Q: What chemical problem does this site on the hemerythrin family protein from a Rhodocyclaceae bacterium pose for a minibinder?

A: The site is mostly helical and mixes greasy side chains with several arginines. A binder has to cover the nonpolar surface while leaving those charges in water or giving them partners. Nothing here has been assayed: the structures and all effects on binding are a model's predictions.

Q: The target sequence is: MSKVIQWSDSLDIGIPEIDSQHQGLVDTINTLWEAIIHKADAGRVTQILDELQRYVVSHFTAEEALMRVQGYPRFEEHRAEHQVFRQRIQAARQCAESGDLPQLELLRYLTDWLVRHIQGGDRDYADYFESRRRPRSMVSRFVSALTGSRA

The starting binder, 73 residues long, is: SEKVRRAREALADAIKAWEENGLPPAVVARAKRVLLLLKKLPYGSPGDYARFARENGVETDNDFFEVIINLLQ

The predicted pose of the binder on its target:
């Protein structure tokens, strides 16, 4: 099956639970791609966008909580990037419900945004935590505990 | 203290976002319980914080970050 995002080591930031959750986001975007190329109905597309929204909310709020507790200096800038992405997904959900979604344009946006964000802002906070000598395992456990995942 | 304030703000924001987006009630309830405990932290010395942590089953020599992890379970 074709994929719109191929997972590669270039997307690893080195925190196991974060890397795992980034893989889940990639998988969900690829599921959306699959639905679109197989001409799934608006109800199915809306369902996948709902799943994406819930995953994104869980993932971003865990990252934001981590950054806040640690006093990460660029937290507000990072949160602003998260807000733009969440708002775009919300708008896409509304368009999908009305049958008005520009599907390929959305996929390009989601793909480009996610890759750029992981390689930019997410690497920046991971570097910050390493400079503060926070063990990656502790950071990973914080995210796992907060999101309730099995990491 | 500043760390406690940041943790309370972070949990409050997370709870709001999770409720608005239909995340599981168990996840929300756990976070609400931890937030309530953080709101009860006594004013004063480091000894007051250490006693509070012990009363809630957390080792007194743990880093504050580790304390949050343990309370979230």
């Amino acid at each position: 099956m074709s994929k719109v995002i191929q997972w590669s080591d270039s997307l690893d930031i080195g925190i196991p639970e974060i890397d795992s959750q980034h893989q889940g986001l990639v998988d969900t975007i690829n599921t959306l791609w699959e639905a679109i190329i197989h001409k799934a109905d608006a109800g199915r597309v809306t369902q996948i966008l709902d799943e994406l929204q819930r995953y994104v909310v869980s993932h971003f709020t865990a990252e934001e909580a981590l950054m806040r507790v640690q006093g990460y200096p660029r937290f507000e800038e990072h949160r602003a990037e998260h807000q733009v992405f969440r708002q775009r997904i919300q708008a896409a959900r509304q368009c999908a419900e009305s049958g008005d979604l520009p599907q390929l344009e959305l996929l390009r946006y989601l793909t480009d945004w996610l890759v750029r964000h992981i390689q930019g802002g997410d690497r920046d906070y991971a570097d910050y935590f390493e400079s503060r000598r926070r063990p990656r395992s502790m950071v990973s456990r914080f995210v796992s505990a907060l999101t309730g995942s099995r990491a | 203290s500043e760390k406690v304030r940041r943790a309370r703000e972070a949990l409050a924001d997370a709870i709001k976002a999770w409720e608005e987006n239909g995340l599981p009630p168990a996840v929300v309830a756990r976070a609400k319980r931890v937030l309530l405990l953080l709101k009860k932290l006594p004013y004063g010395s480091p000894g007051d914080y250490a006693r509070f942590a012990r009363e809630n089953g957390v080792e007194t020599d743990n880093d504050f970050f580790e304390v949050i992890i343990n309370l979230l379970q």

How do they meet?

A: Binder helix 1 runs past the target's Val57, Thr61, Ala65 and Arg68, while binder helix 4 covers the target's Met138, Phe142 and Leu146. Acidic binder residues pair with the target's Arg68, Arg134 and Arg141.

Q: What does the first round's substitution, Ile69Met in binder helix 4, do?

A: It is predicted to be deleterious, and the starting design stays. Ile69 rests against the target's Phe142, whereas the methionine variant cannot be placed reliably. A flexible chain may cover that ring less well than a stiff, branched one.

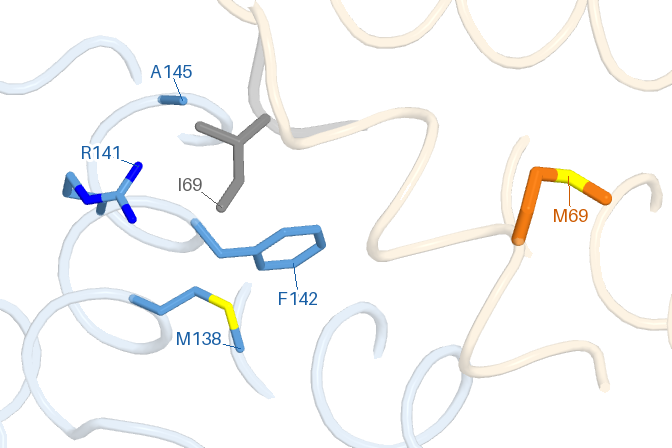
Ile69Met is laid onto the earlier pose near target Met138, Arg141 and Phe142, with the old side chain gray, the new one orange and target residues blue. Throughout, dashed lines are the polar contacts of just the one model drawn; the discussion ignores those that don't recur across predictions.

Q: What about Ala10Trp, in helix 1?

A: This is expected to hurt badly. Ala10 fits against the target's Ala65 and Arg68, and with tryptophan the binding mode becomes uncertain. A space suited to a methyl group probably cannot take an indole.

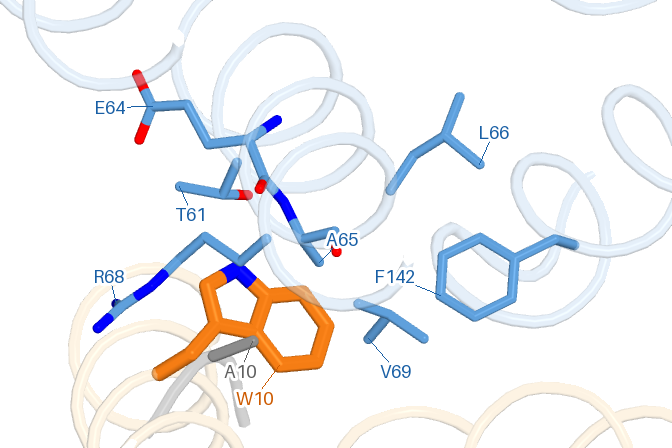
Ala10Trp is overlaid on the earlier pose beside target Ala65 and Arg68.

Q: And Arg6His, a turn earlier?

A: The prediction is deleterious. The binder's Arg6 lies along the target's Arg68, and histidine leaves the complex poorly defined. The shorter side chain may lack the necessary reach.

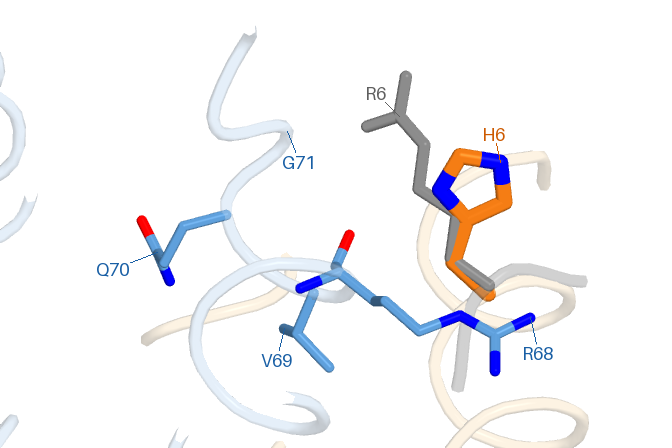
Arg6His is shown with target Arg68, Val69, Gln70 and Gly71.

Q: How does Phe65Val, in helix 4, fare?

A: It is expected to hurt. The binder's Phe65 nestles among the target's Leu66, Val69, Gln70, Met138 and Phe142, and no trustworthy arrangement emerges with valine. Though nonpolar, valine is probably too small to fill that space.

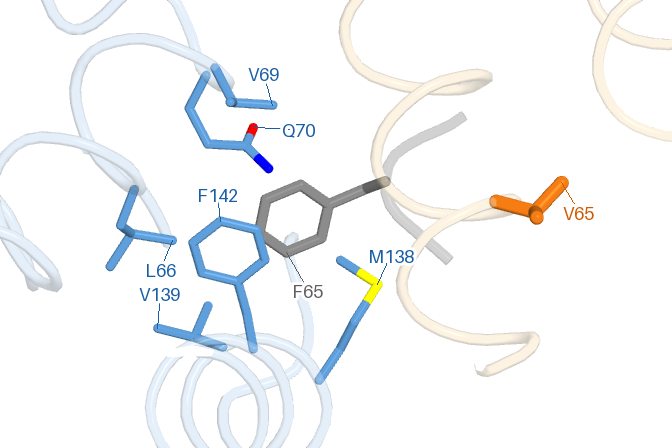
Phe65Val is overlaid on the earlier pose among target Leu66, Val69, Met138 and Phe142.

Q: What comes of Pro42Tyr, in helix 2?

A: It is predicted to be strongly beneficial, and it is carried forward into the best design so far. Neither residue touches the target consistently. Elsewhere, binder Arg6 gains contact with target Gly71, and binder Val27 with target Leu146. Binder Trp18 swaps its hydrogen bond to target Thr61 for packing, while binder Asn21 and Arg30 lose hydrogen bonds to target Gln53 and the Ala145 backbone. Replacing proline may alter how the binder's helices settle, but the contacts do not establish a cause.

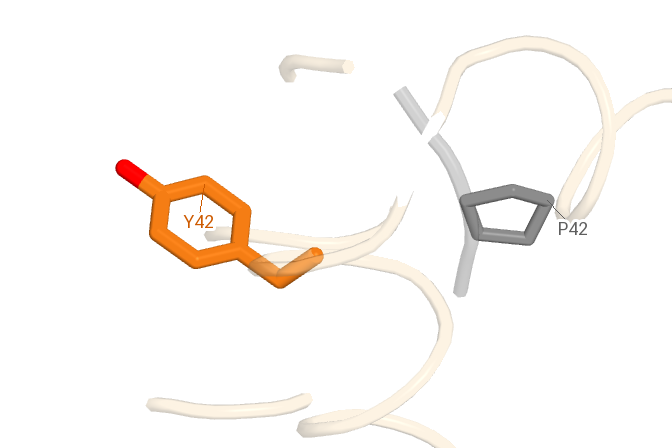
Pro42Tyr is shown with the old binder laid onto the new pose and no target residue near enough to draw.

Q: With Tyr42 in place, what does Ile69Met do?

A: Here it is expected to hurt severely. Ile69 now touches the target's Met138 and Arg141 as well as Phe142, and methionine again leaves the docking uncertain. Shape seems to matter beyond greasiness.

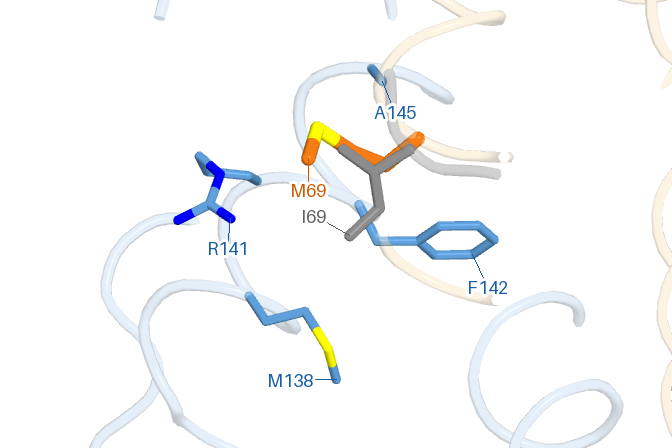
Ile69Met is shown with target Met138, Arg141, Phe142 and Ala145.

Q: What about Phe65His?

A: A strongly deleterious effect is predicted. The binder's phenyl ring sits among the target's Val69, Met138 and Phe142, while the histidine variant finds no dependable placement. Histidine keeps a ring, but a smaller, polar one. Together with valine, this suggests a need for both bulk and nonpolar character.

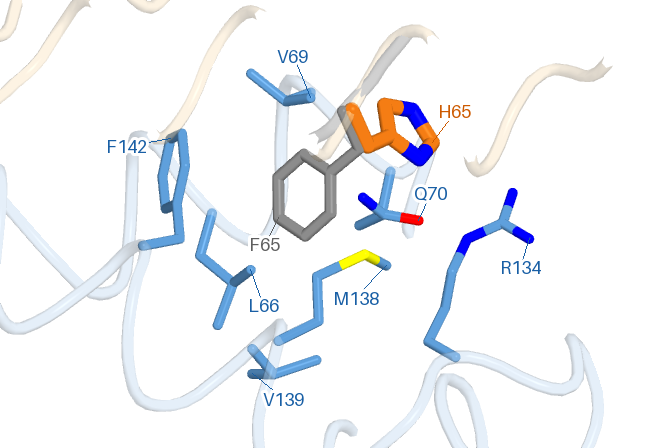
Phe65His is overlaid on the earlier pose among target Val69, Met138 and Phe142.

Q: How does Pro24Lys, in the loop after helix 1, turn out?

A: It is expected to help greatly, and it joins Tyr42 in the best design so far. Proline makes no lasting target contact, but lysine lies against the target's Thr147 and hydrogen bonds to its backbone, plausibly adding an anchor. Binder Ala17 also gains target Thr61, and binder Trp18 leaves target Leu146 for Val57 and Ser58.

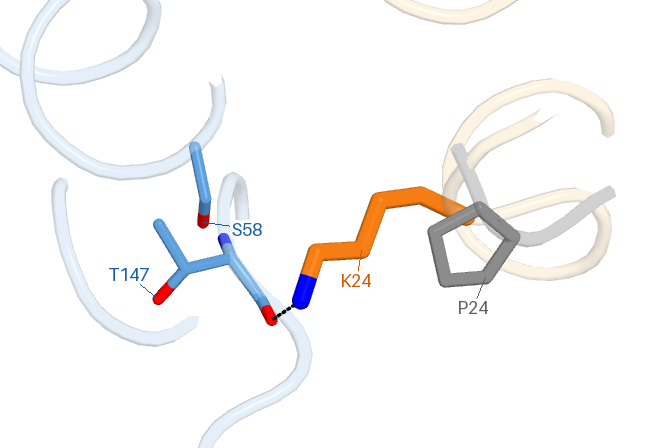
Pro24Lys is shown with target Ser58 and Thr147.

Q: And Ala17Leu, in helix 1?

A: That substitution is predicted to be deleterious. Both side chains touch the target's Thr61, so the added bulk finds no new partner. Farther off, binder Asn62 loses its hydrogen bond to the backbone of target Arg133, perhaps because leucine nudges the binder out of position.

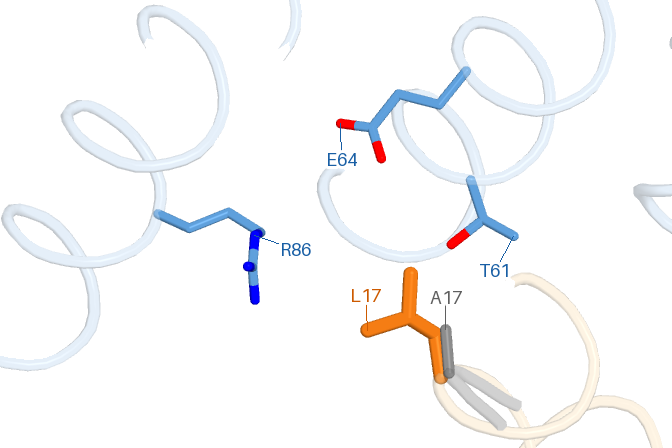
Ala17Leu is shown with target Thr61, Glu64 and Arg86.

Q: What happens with Leu72Gln, in helix 4?

A: It is expected to hurt a great deal. Leu72 covers the target's Phe142 and Leu146, and with glutamine the binder's position is in doubt. An amide pressed against those side chains would probably give up water without finding a hydrogen-bond partner.

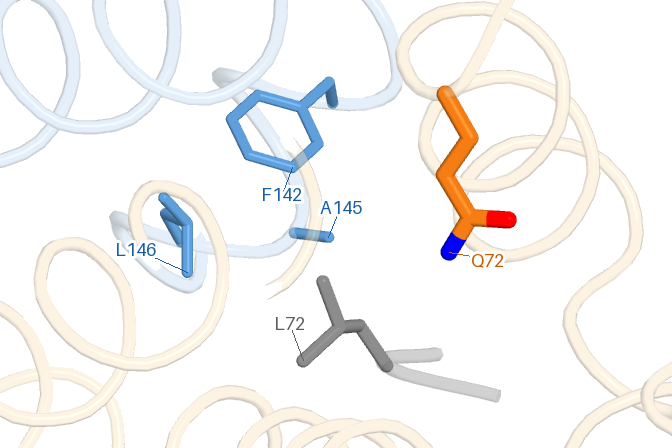
Leu72Gln is overlaid on the earlier pose beside target Phe142, Ala145 and Leu146.

Q: What of Glu9Met, in helix 1?

A: It is predicted to be neutral and is not carried forward. Glutamate forms a salt bridge with the target's Arg68, while methionine leans against the same residue. Nonpolar contact with the arginine may make up for the lost charge pair.

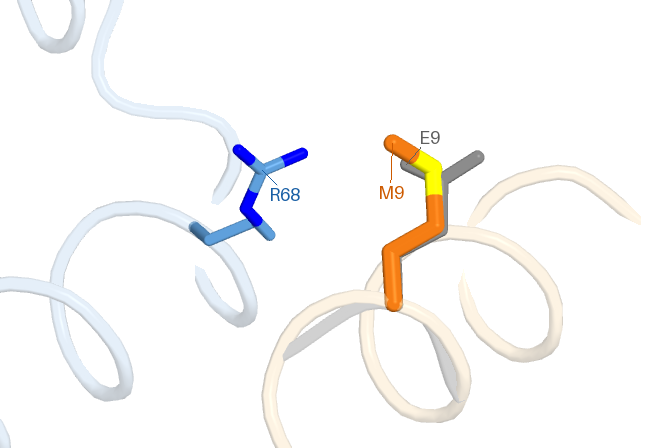
Glu9Met is shown with target Arg68.

Q: What does Lys24Leu do?

A: The prediction is strongly deleterious. Leucine still touches the target's Thr147, but its side chain cannot donate the hydrogen bond to that backbone. Binder Trp18 also moves from target Val57 and Ser58 back to Leu146, and binder Leu72 loses target Phe142. Simple contact at position 24 appears insufficient.

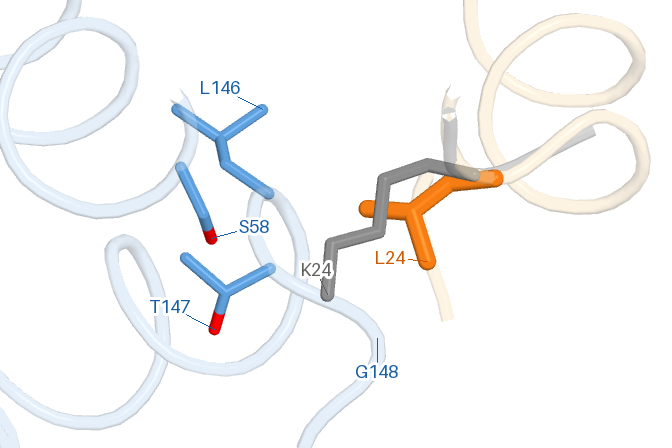
Lys24Leu is shown with target Leu146, Thr147 and Gly148.

Q: And Lys24Arg?

A: It is expected to hurt, so lysine stays. Arginine keeps both the contact with target Thr147 and the backbone hydrogen bond, so the contacts do not explain the difference. Its broader tip may fit less well.

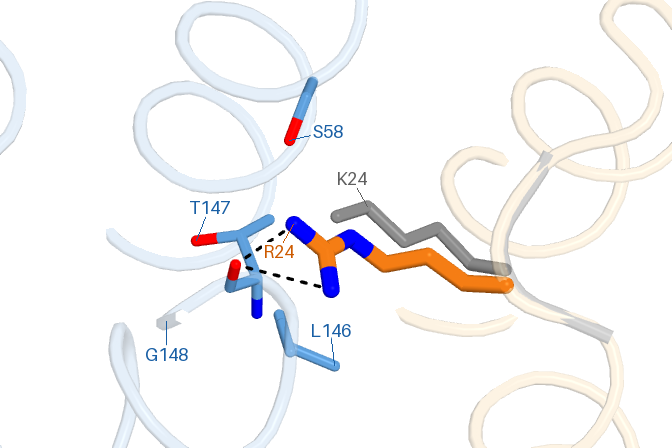
Lys24Arg is shown with target Leu146, Thr147 and Gly148.

Q: How does Trp18Phe, in helix 1, fare?

A: This is predicted to be beneficial, and it enters the best design so far. Tryptophan touches the target's Val57, Ser58 and Thr61, and phenylalanine keeps Ser58 and Thr61. The lost contact does not account for a gain, though the smaller ring may sit more comfortably against the target helix.

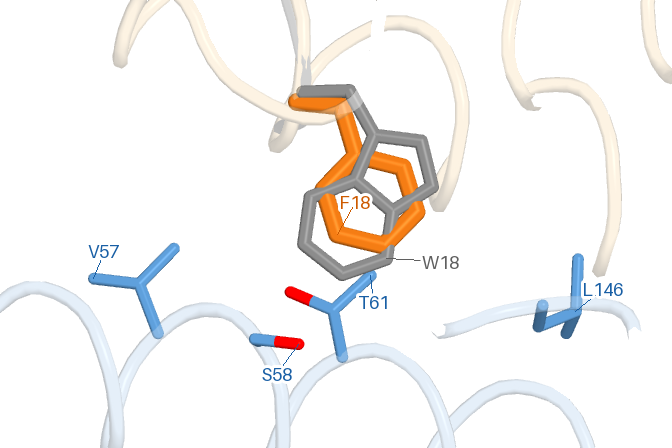
Trp18Phe is shown with target Val57, Ser58, Thr61 and Leu146.

Q: What about Gln73Gly, at the binder's C-terminus?

A: A deleterious effect is predicted. Glutamine only grazes the target's Arg141 and Ala145, and glycine just brushes its Arg150. Binder Asn70 gains a hydrogen bond to target Arg141, while binder Asn62 loses one to target Arg134. That exchange gives no clear explanation, but glycine may loosen the end of helix 4.

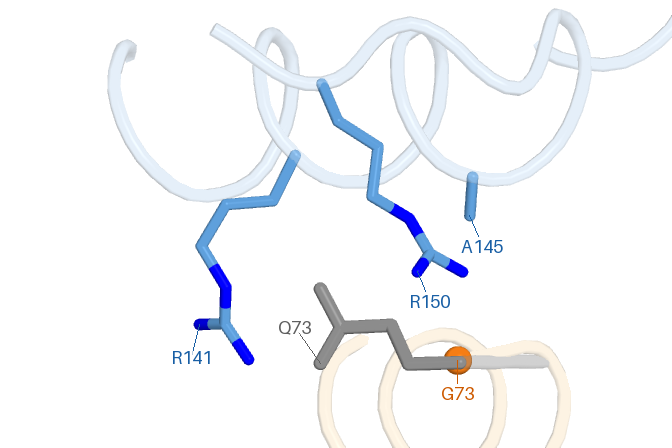
Gln73Gly is shown with target Arg141, Ala145 and Arg150.

Q: And Leu11Ser, in helix 1?

A: It is expected to hurt substantially. Leu11 makes only glancing contact with the target's Leu146, yet the serine variant has no well-defined binding mode. Leucine may mainly support the binder's own core, a job that small, polar serine would do poorly.

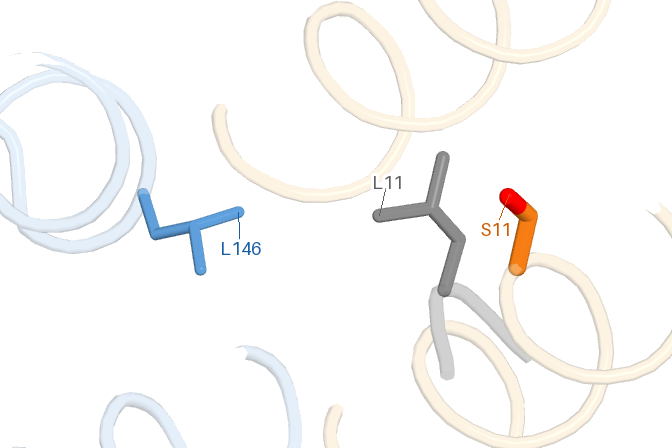
Leu11Ser is shown with target Leu146.

Q: Which design is best overall?

A: The one carrying Pro42Tyr, Pro24Lys and Trp18Phe. It is predicted to bind far better than the start, with a confidently modelled interface.

Its sequence is: SEKVRRAREALADAIKAFEENGLKPAVVARAKRVLLLLKKLYYGSPGDYARFARENGVETDNDFFEVIINLLQ

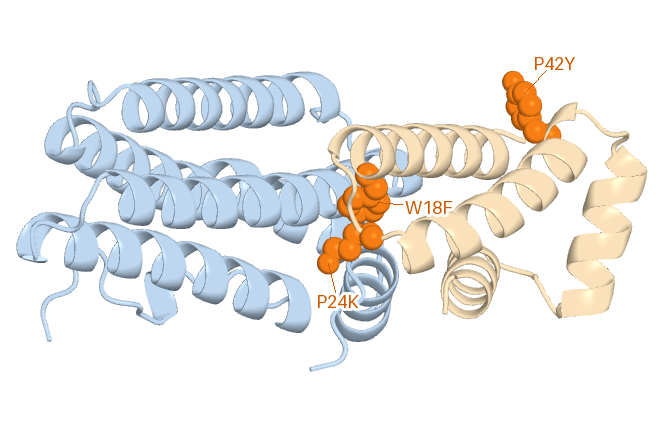
The final complex shows the target in pale blue, the binder in pale orange and the side chains changed from the start as orange spheres.

Q: So what does this target want from a binder?

A: The predictions favor a closely fitted nonpolar face on binder helix 4, around the target's Met138 and Phe142: a large aromatic at 65, branched isoleucine at 69 and leucine at 72. On helix 1 they favor a long arginine at 6, small alanines at 10 and 17 facing target Ala65 and Thr61, and phenylalanine over tryptophan at 18. Lysine is preferred at binder position 24, where it reaches the backbone of target Thr147.

Binder Asp13, Asp61 and Glu66 pair with target Arg68, Arg134 and Arg141, though their worth is untested, and binder position 9 accepts either glutamate or methionine. Residues with little or no target contact also count, with Tyr42, Leu11 and Gln73 favored in the binder. The predictions argue against polar or undersized side chains on the nonpolar face, extra bulk where alanine fits, and assuming that similar residues, such as methionine for isoleucine or arginine for lysine, are interchangeable.